Fitting an antibody to an ABM domain-containing protein

The target, an ABM domain-containing protein: MSTDNNQIILNIRFKIKPGKKEAFRESLFAMISNFKSEPAFVNAIVSDDLDHSDDLVIYEIWQGTRESWVQHELTKPYRAEYEGALTNLIDDRIVSWLEPVGEWGSTLTNVRQ

The starting antibody Fv: VH: QVQLVQSGAEVKKPGASVKVSCKASGYTFTDYSHHWVRQAPGQGLEWIGKIDLEKDKTHFNQKFEDRATLTVDRSTSTVYMELSSLRSEDTAVYYCAKEYKLRFDYWGQGTTVTVSS VL: DIQMTQSPSSLSASVGDRVTITCRTSGNILEYLAWYQQKPGKAPKLLIYNALFLEDAVPSRFSGSGSGTDYTLTISSLQPEDFATYYCQHLNAYSGTFGGGTKVEIK

The site is mostly helical, running from R66 to T87 and including a loop at L74, T75 and K76. A strand adds R93, V95 and W97. Antibody residues are marked HC or LC for heavy or light chain and numbered sequentially along each; unmarked residues are the target's. Every structure and binding effect here is computed, not measured. Each trial alters the incumbent, the best design so far.

Trial 1. The first change is LC F53→E, in CDR-L2, where the phenylalanine lies against E67, V70 and Q71. With it in place, the binder is predicted to fall far short of the incumbent. The variant has no reliable modelled pose, so its contacts are unknown. Plausibly, losing the ring uncovers V70, while the new negative charge is unwelcome beside E67.

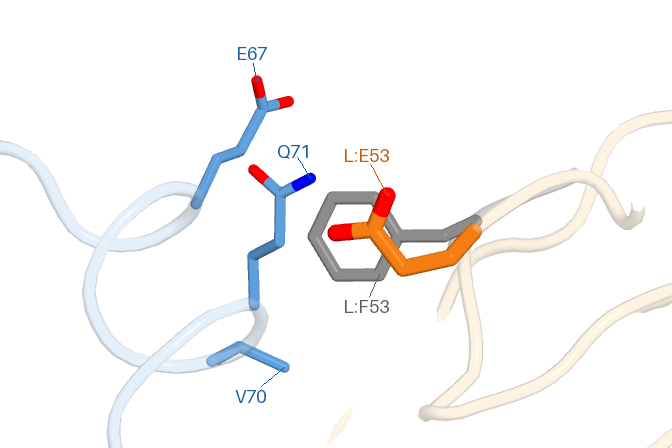
LC F53→E laid onto the incumbent's pose near E67, V70 and Q71, with the old side chain in gray, the new one in orange and target residues in blue. The close-ups each come from a single predicted structure, whose polar contacts are dashed; the text counts only contacts that most of the models share.

Trial 2. HC K55→H replaces a CDR-H2 lysine that only grazes E81. With histidine, the binder is expected to bind less tightly, so the starting design stays. The new side chain makes no lasting contact with the target. The lysine did so little in this model that the contacts don't explain the drop.

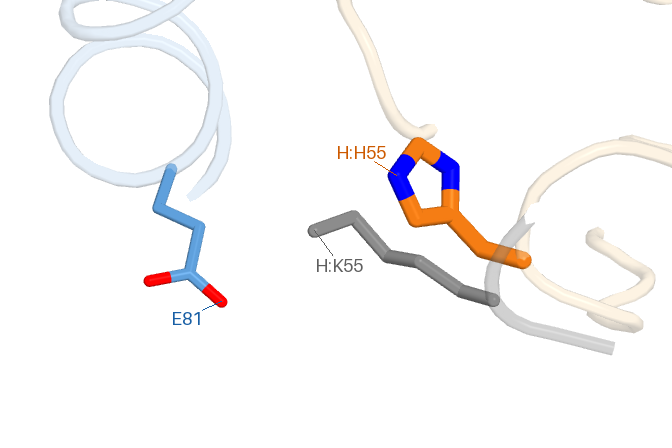
HC K55→H, shown with E81.

Trial 3. LC Y32→L changes a busy CDR-L1 residue: the tyrosine packs against L74 and E83 and hydrogen bonds to R79, E83 and the L74 backbone. The predicted binding outlook is strongly positive, and this variant becomes the incumbent. Leucine keeps the packing and gives up the hydrogen bonds. Elsewhere, HC L102 meets T75 and A80, and LC D1 makes a backbone hydrogen bond to T87, while HC K101 leaves T75, LC L52 leaves V70 and LC S67 lets go of R66. A smaller, nonpolar side chain may let the whole interface settle better. Hydrogen bonds need not be a net gain, since polar groups must shed water to form them.

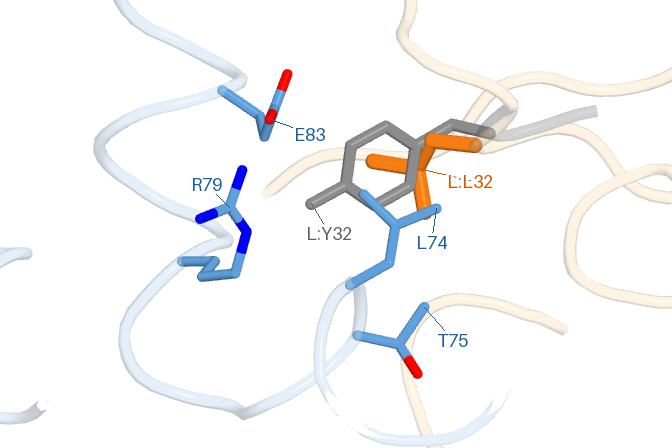
LC Y32→L, shown with L74, T75, R79 and E83.

Trial 4. LC A93→L enlarges a CDR-L3 alanine that rests against A80 and E81, its backbone hydrogen bonded to that of A80. With leucine in place, the modelled binder badly underperforms the incumbent. Leucine touches the same residues, but the backbone bond disappears. So do a salt bridge from HC K55 to E81, the HC L102 contact with A80 and the LC D1 bond to T87. The extra bulk probably props the loop away from the helix.

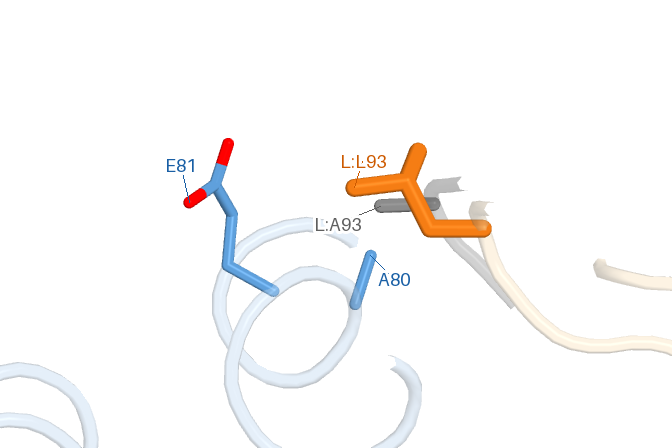
LC A93→L, shown with A80 and E81.

Trial 5. LC I29→V trims a CDR-L1 residue that just brushes R93. The binder is expected to bind about as tightly as before, and the incumbent stays. Valine is equally distant from R93, although LC E31 picks up some packing against V70. The missing carbon seems to have done little for the interface.

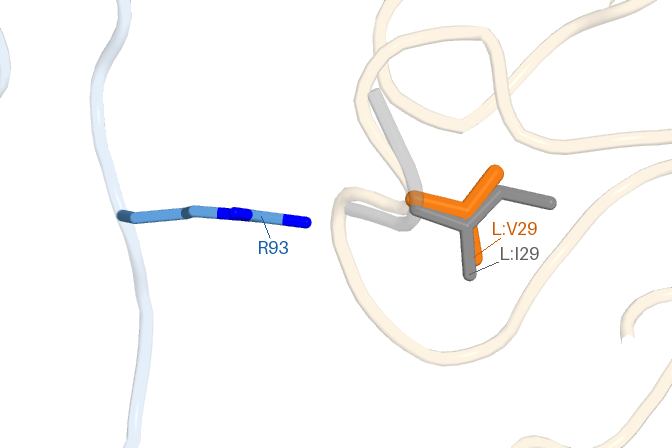
LC I29→V, shown with R93.

Trial 6. Next comes LC E31→Y, also in CDR-L1. The glutamate formed a salt bridge with R66 in the starting design, but now only skims R66, V70, L74 and W97. The computed outlook for binding is positive, and the change joins LC Y32→L in the incumbent. Tyrosine hydrogen bonds to R66 and packs against V70 and W97. Its ring can cover nonpolar surface while keeping a polar link to the arginine, which apparently outweighs the loss of contacts between HC L102 and A80, LC D1 and T87, and LC N92 and E83.

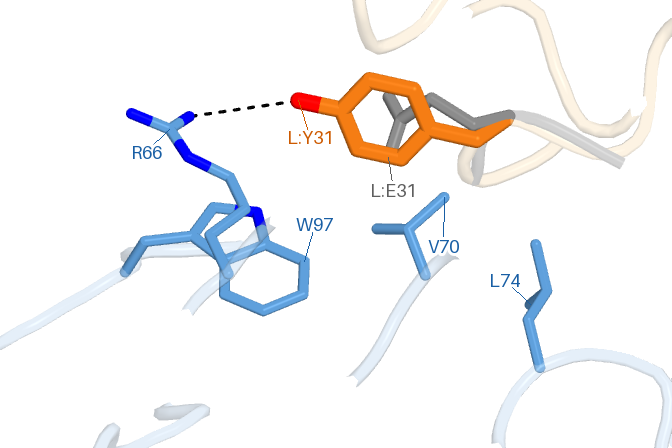
LC E31→Y, shown with R66, V70, L74 and W97.

Trial 7. LC L30→R swaps the neighboring leucine, which nestles among W69, L74, R93 and V95. With arginine in place, the binder is predicted to underperform the incumbent. The longer side chain reaches L10 and W97 and forms a salt bridge with E83, and several contacts appear elsewhere. But it leaves L74 and brings positive charge close to R79 and R93, while LC N28 stops packing against R93. Repulsion and the cost of burying a charge in a greasy patch likely exceed the gains.

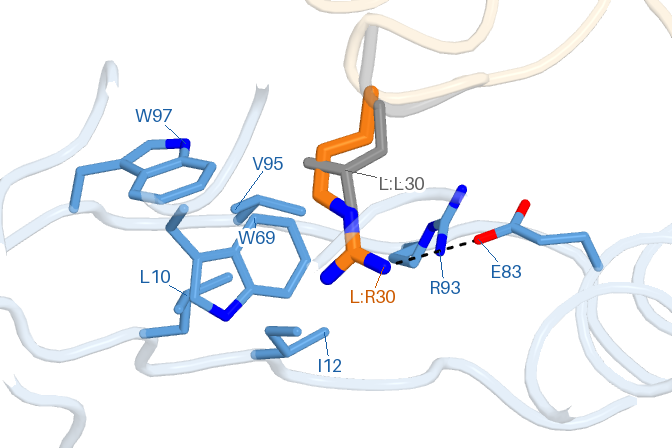
LC L30→R, shown with L10, I12, W69, E83, R93, V95 and W97.

Trial 8. LC L32→I revisits the leucine that sits against L74 and E83. With isoleucine, the binder is expected to hold on about as tightly, so leucine stays. The packing partners are unchanged. Together with the tyrosine result, this suggests that moderate size and nonpolar character matter here more than where the side chain branches.

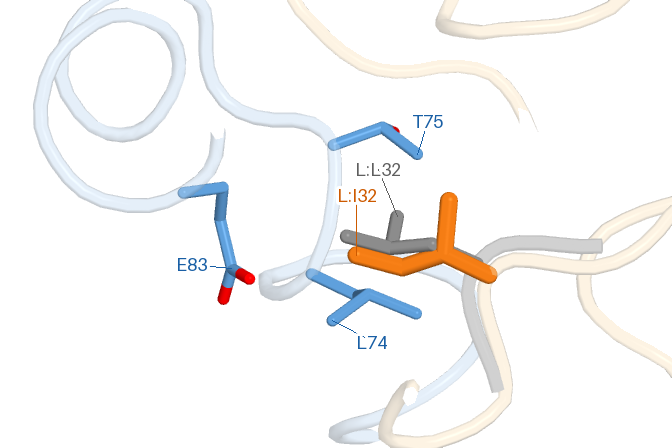
LC L32→I, shown with L74, T75 and E83.

Trial 9. HC K55→D reverses the charge of a lysine that, in the current incumbent, forms a salt bridge with E81. The predicted binding outlook is roughly neutral, and the incumbent is unchanged. Aspartate finds no steady partner, and LC A93 slips off E81. The salt bridge therefore looks dispensable, perhaps because water competes for it. Why histidine fared worse here, in an earlier design, remains unclear.

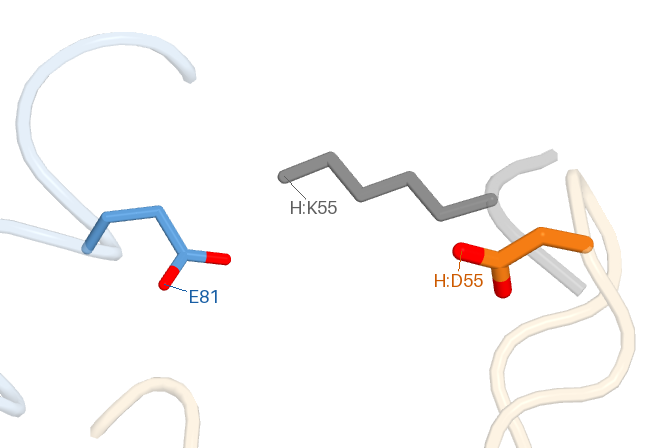
HC K55→D, shown with E81.

Trial 10. LC F53→H puts a different ring in place of the phenylalanine that covers E67, V70 and Q71. In the prediction, this binder trails the incumbent. Histidine touches the same residues, and LC Y31 gains packing against R66, while LC Y49 loses its hydrogen bond to Q71. A smaller, more polar ring probably covers this surface less well. That fits the glutamate result, where a charged side chain with no ring did worse still.

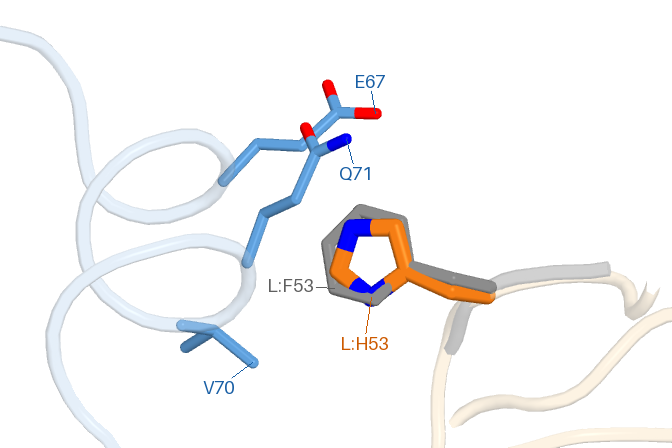
LC F53→H, shown with E67, V70 and Q71.

Trial 11. LC N50→K lengthens a CDR-L2 residue that hydrogen bonds to the V70 backbone and leans on L74. With lysine, the expected binding is about the same, and the change is not kept. Lysine bonds to T75 and to the backbones of V70 and Q71, and packs against V70 and T75. LC Y31 gains packing on R66 and LC Y94 bonds to E81, but LC Y49 releases Q71 and LC A93 leaves E81. The gains and losses may simply cancel.

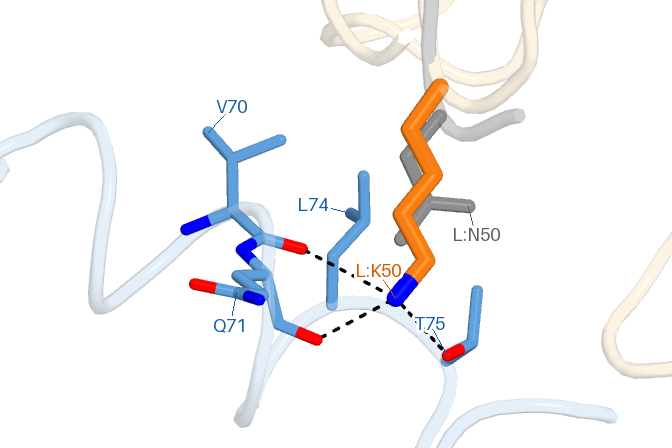
LC N50→K, shown with V70, Q71, L74 and T75.

Trial 12. LC Y49→F removes the hydroxyl with which this framework tyrosine hydrogen bonds to Q71. The modelled outlook for binding is about neutral, so tyrosine stays. Phenylalanine has no consistent contact with the target, suggesting that the bond is worth little. Its loss is thus unlikely to explain the setback with LC F53→H.

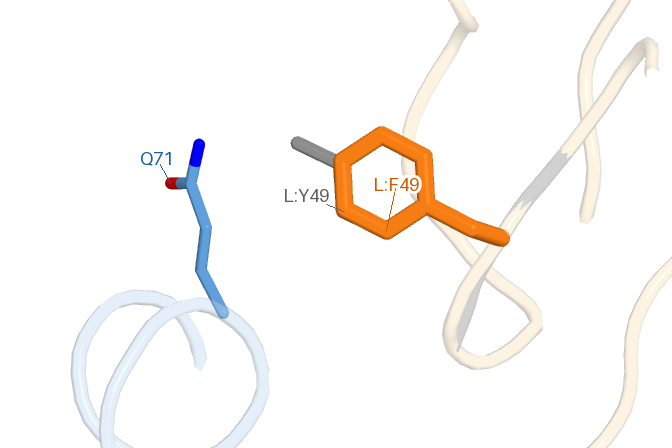
LC Y49→F, shown with Q71.

Trial 13. LC Y31→Q replaces the tyrosine that bonds to R66 and lies against V70 and W97. With glutamine in place, the binder is predicted to lag far behind the incumbent. No trustworthy pose emerges, so any explanation is tentative. Glutamine can hydrogen bond but, like the original glutamate, has no ring, which points to aromatic packing as the main benefit of tyrosine.

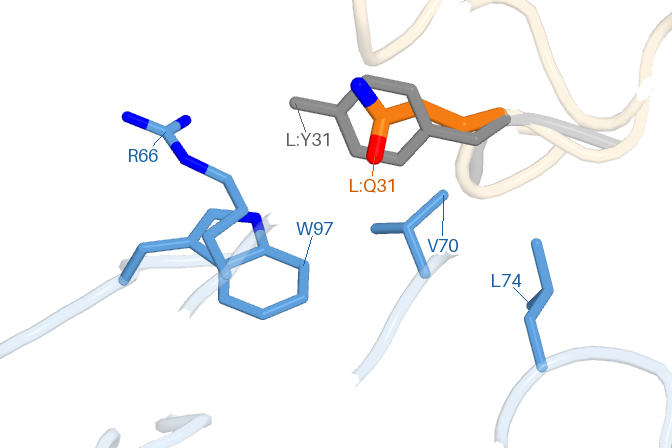
LC Y31→Q laid onto the incumbent's pose near R66, V70, L74 and W97.

Trial 14. HC L102→F changes a CDR-H3 leucine that hardly reaches T75 and A80. With phenylalanine, the binder is expected to bind more tightly, and it becomes the incumbent. The ring packs against T75, R79 and A80. LC N92 regains E83 and LC A93 recovers its backbone bond to A80, although LC N50 loses touch with L74. The larger side chain seems to fill a gap that leucine could not reliably span.

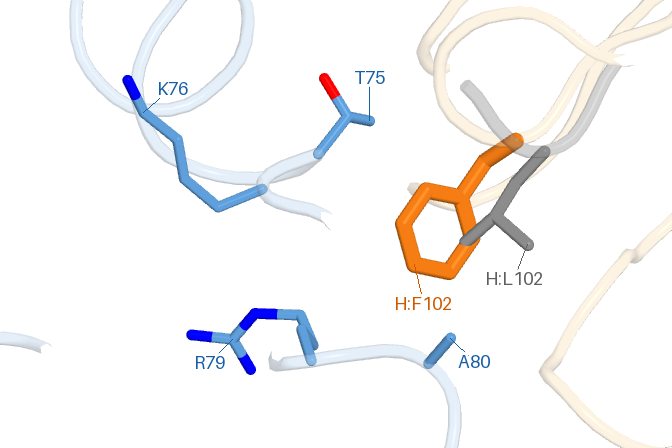
HC L102→F, shown with T75, K76, R79 and A80.

Trial 15. LC N28→M alters a CDR-L1 asparagine that packs against R93 and hydrogen bonds to it through both backbone and side chain. The predicted binding outlook is sharply negative, and the incumbent stands. Methionine keeps the backbone bond and the packing, and adds V95, but cannot make the side-chain bond to the R93 backbone. LC N50 returns to L74, while HC F102 loses R79, LC N92 loses E83 and LC A93 loses its bond to A80. The asparagine probably holds the loop in register with the strand, helping to position contacts farther away.

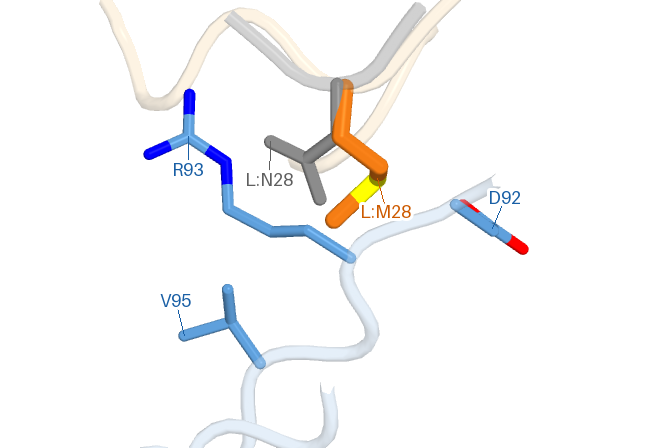
LC N28→M, shown with D92, R93 and V95.

The best design overall carries LC Y32→L + LC E31→Y + HC L102→F. It has a confidently modelled interface and is predicted to bind far better than the starting antibody.

Its sequence: VH: QVQLVQSGAEVKKPGASVKVSCKASGYTFTDYSHHWVRQAPGQGLEWIGKIDLEKDKTHFNQKFEDRATLTVDRSTSTVYMELSSLRSEDTAVYYCAKEYKFRFDYWGQGTTVTVSS VL: DIQMTQSPSSLSASVGDRVTITCRTSGNILYLLAWYQQKPGKAPKLLIYNALFLEDAVPSRFSGSGSGTDYTLTISSLQPEDFATYYCQHLNAYSGTFGGGTKVEIK

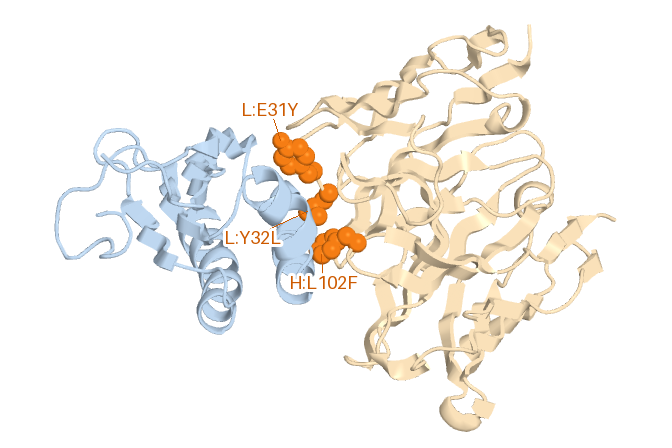
The final complex, with the target in pale blue, the binder in pale orange and the side chains that differ from the start as orange spheres.

For this target, the predictions favor well-fitted nonpolar packing, led by CDR-L1. That means leucine at LC 30 against W69, L74 and V95, tyrosine at LC 31 over V70 and W97 with its hydroxyl near R66, and leucine or isoleucine at LC 32 against L74 and E83. Phenylalanine suits both LC 53, over E67, V70 and Q71, and HC 102, against T75, R79 and A80.

The polar contacts that seem most worth protecting involve the target's backbone: asparagine at LC 28 bonds to R93, and a small residue at LC 93 lets the loop approach A80. The salt bridge from HC 55 and the hydrogen bond from LC 49 look optional, and LC 29 and LC 50 tolerate the changes tried. The predictions argue against positive charge at LC 30, polar replacements for the rings at LC 31 and LC 53, histidine at HC 55, methionine at LC 28, and extra bulk at LC 32 or LC 93.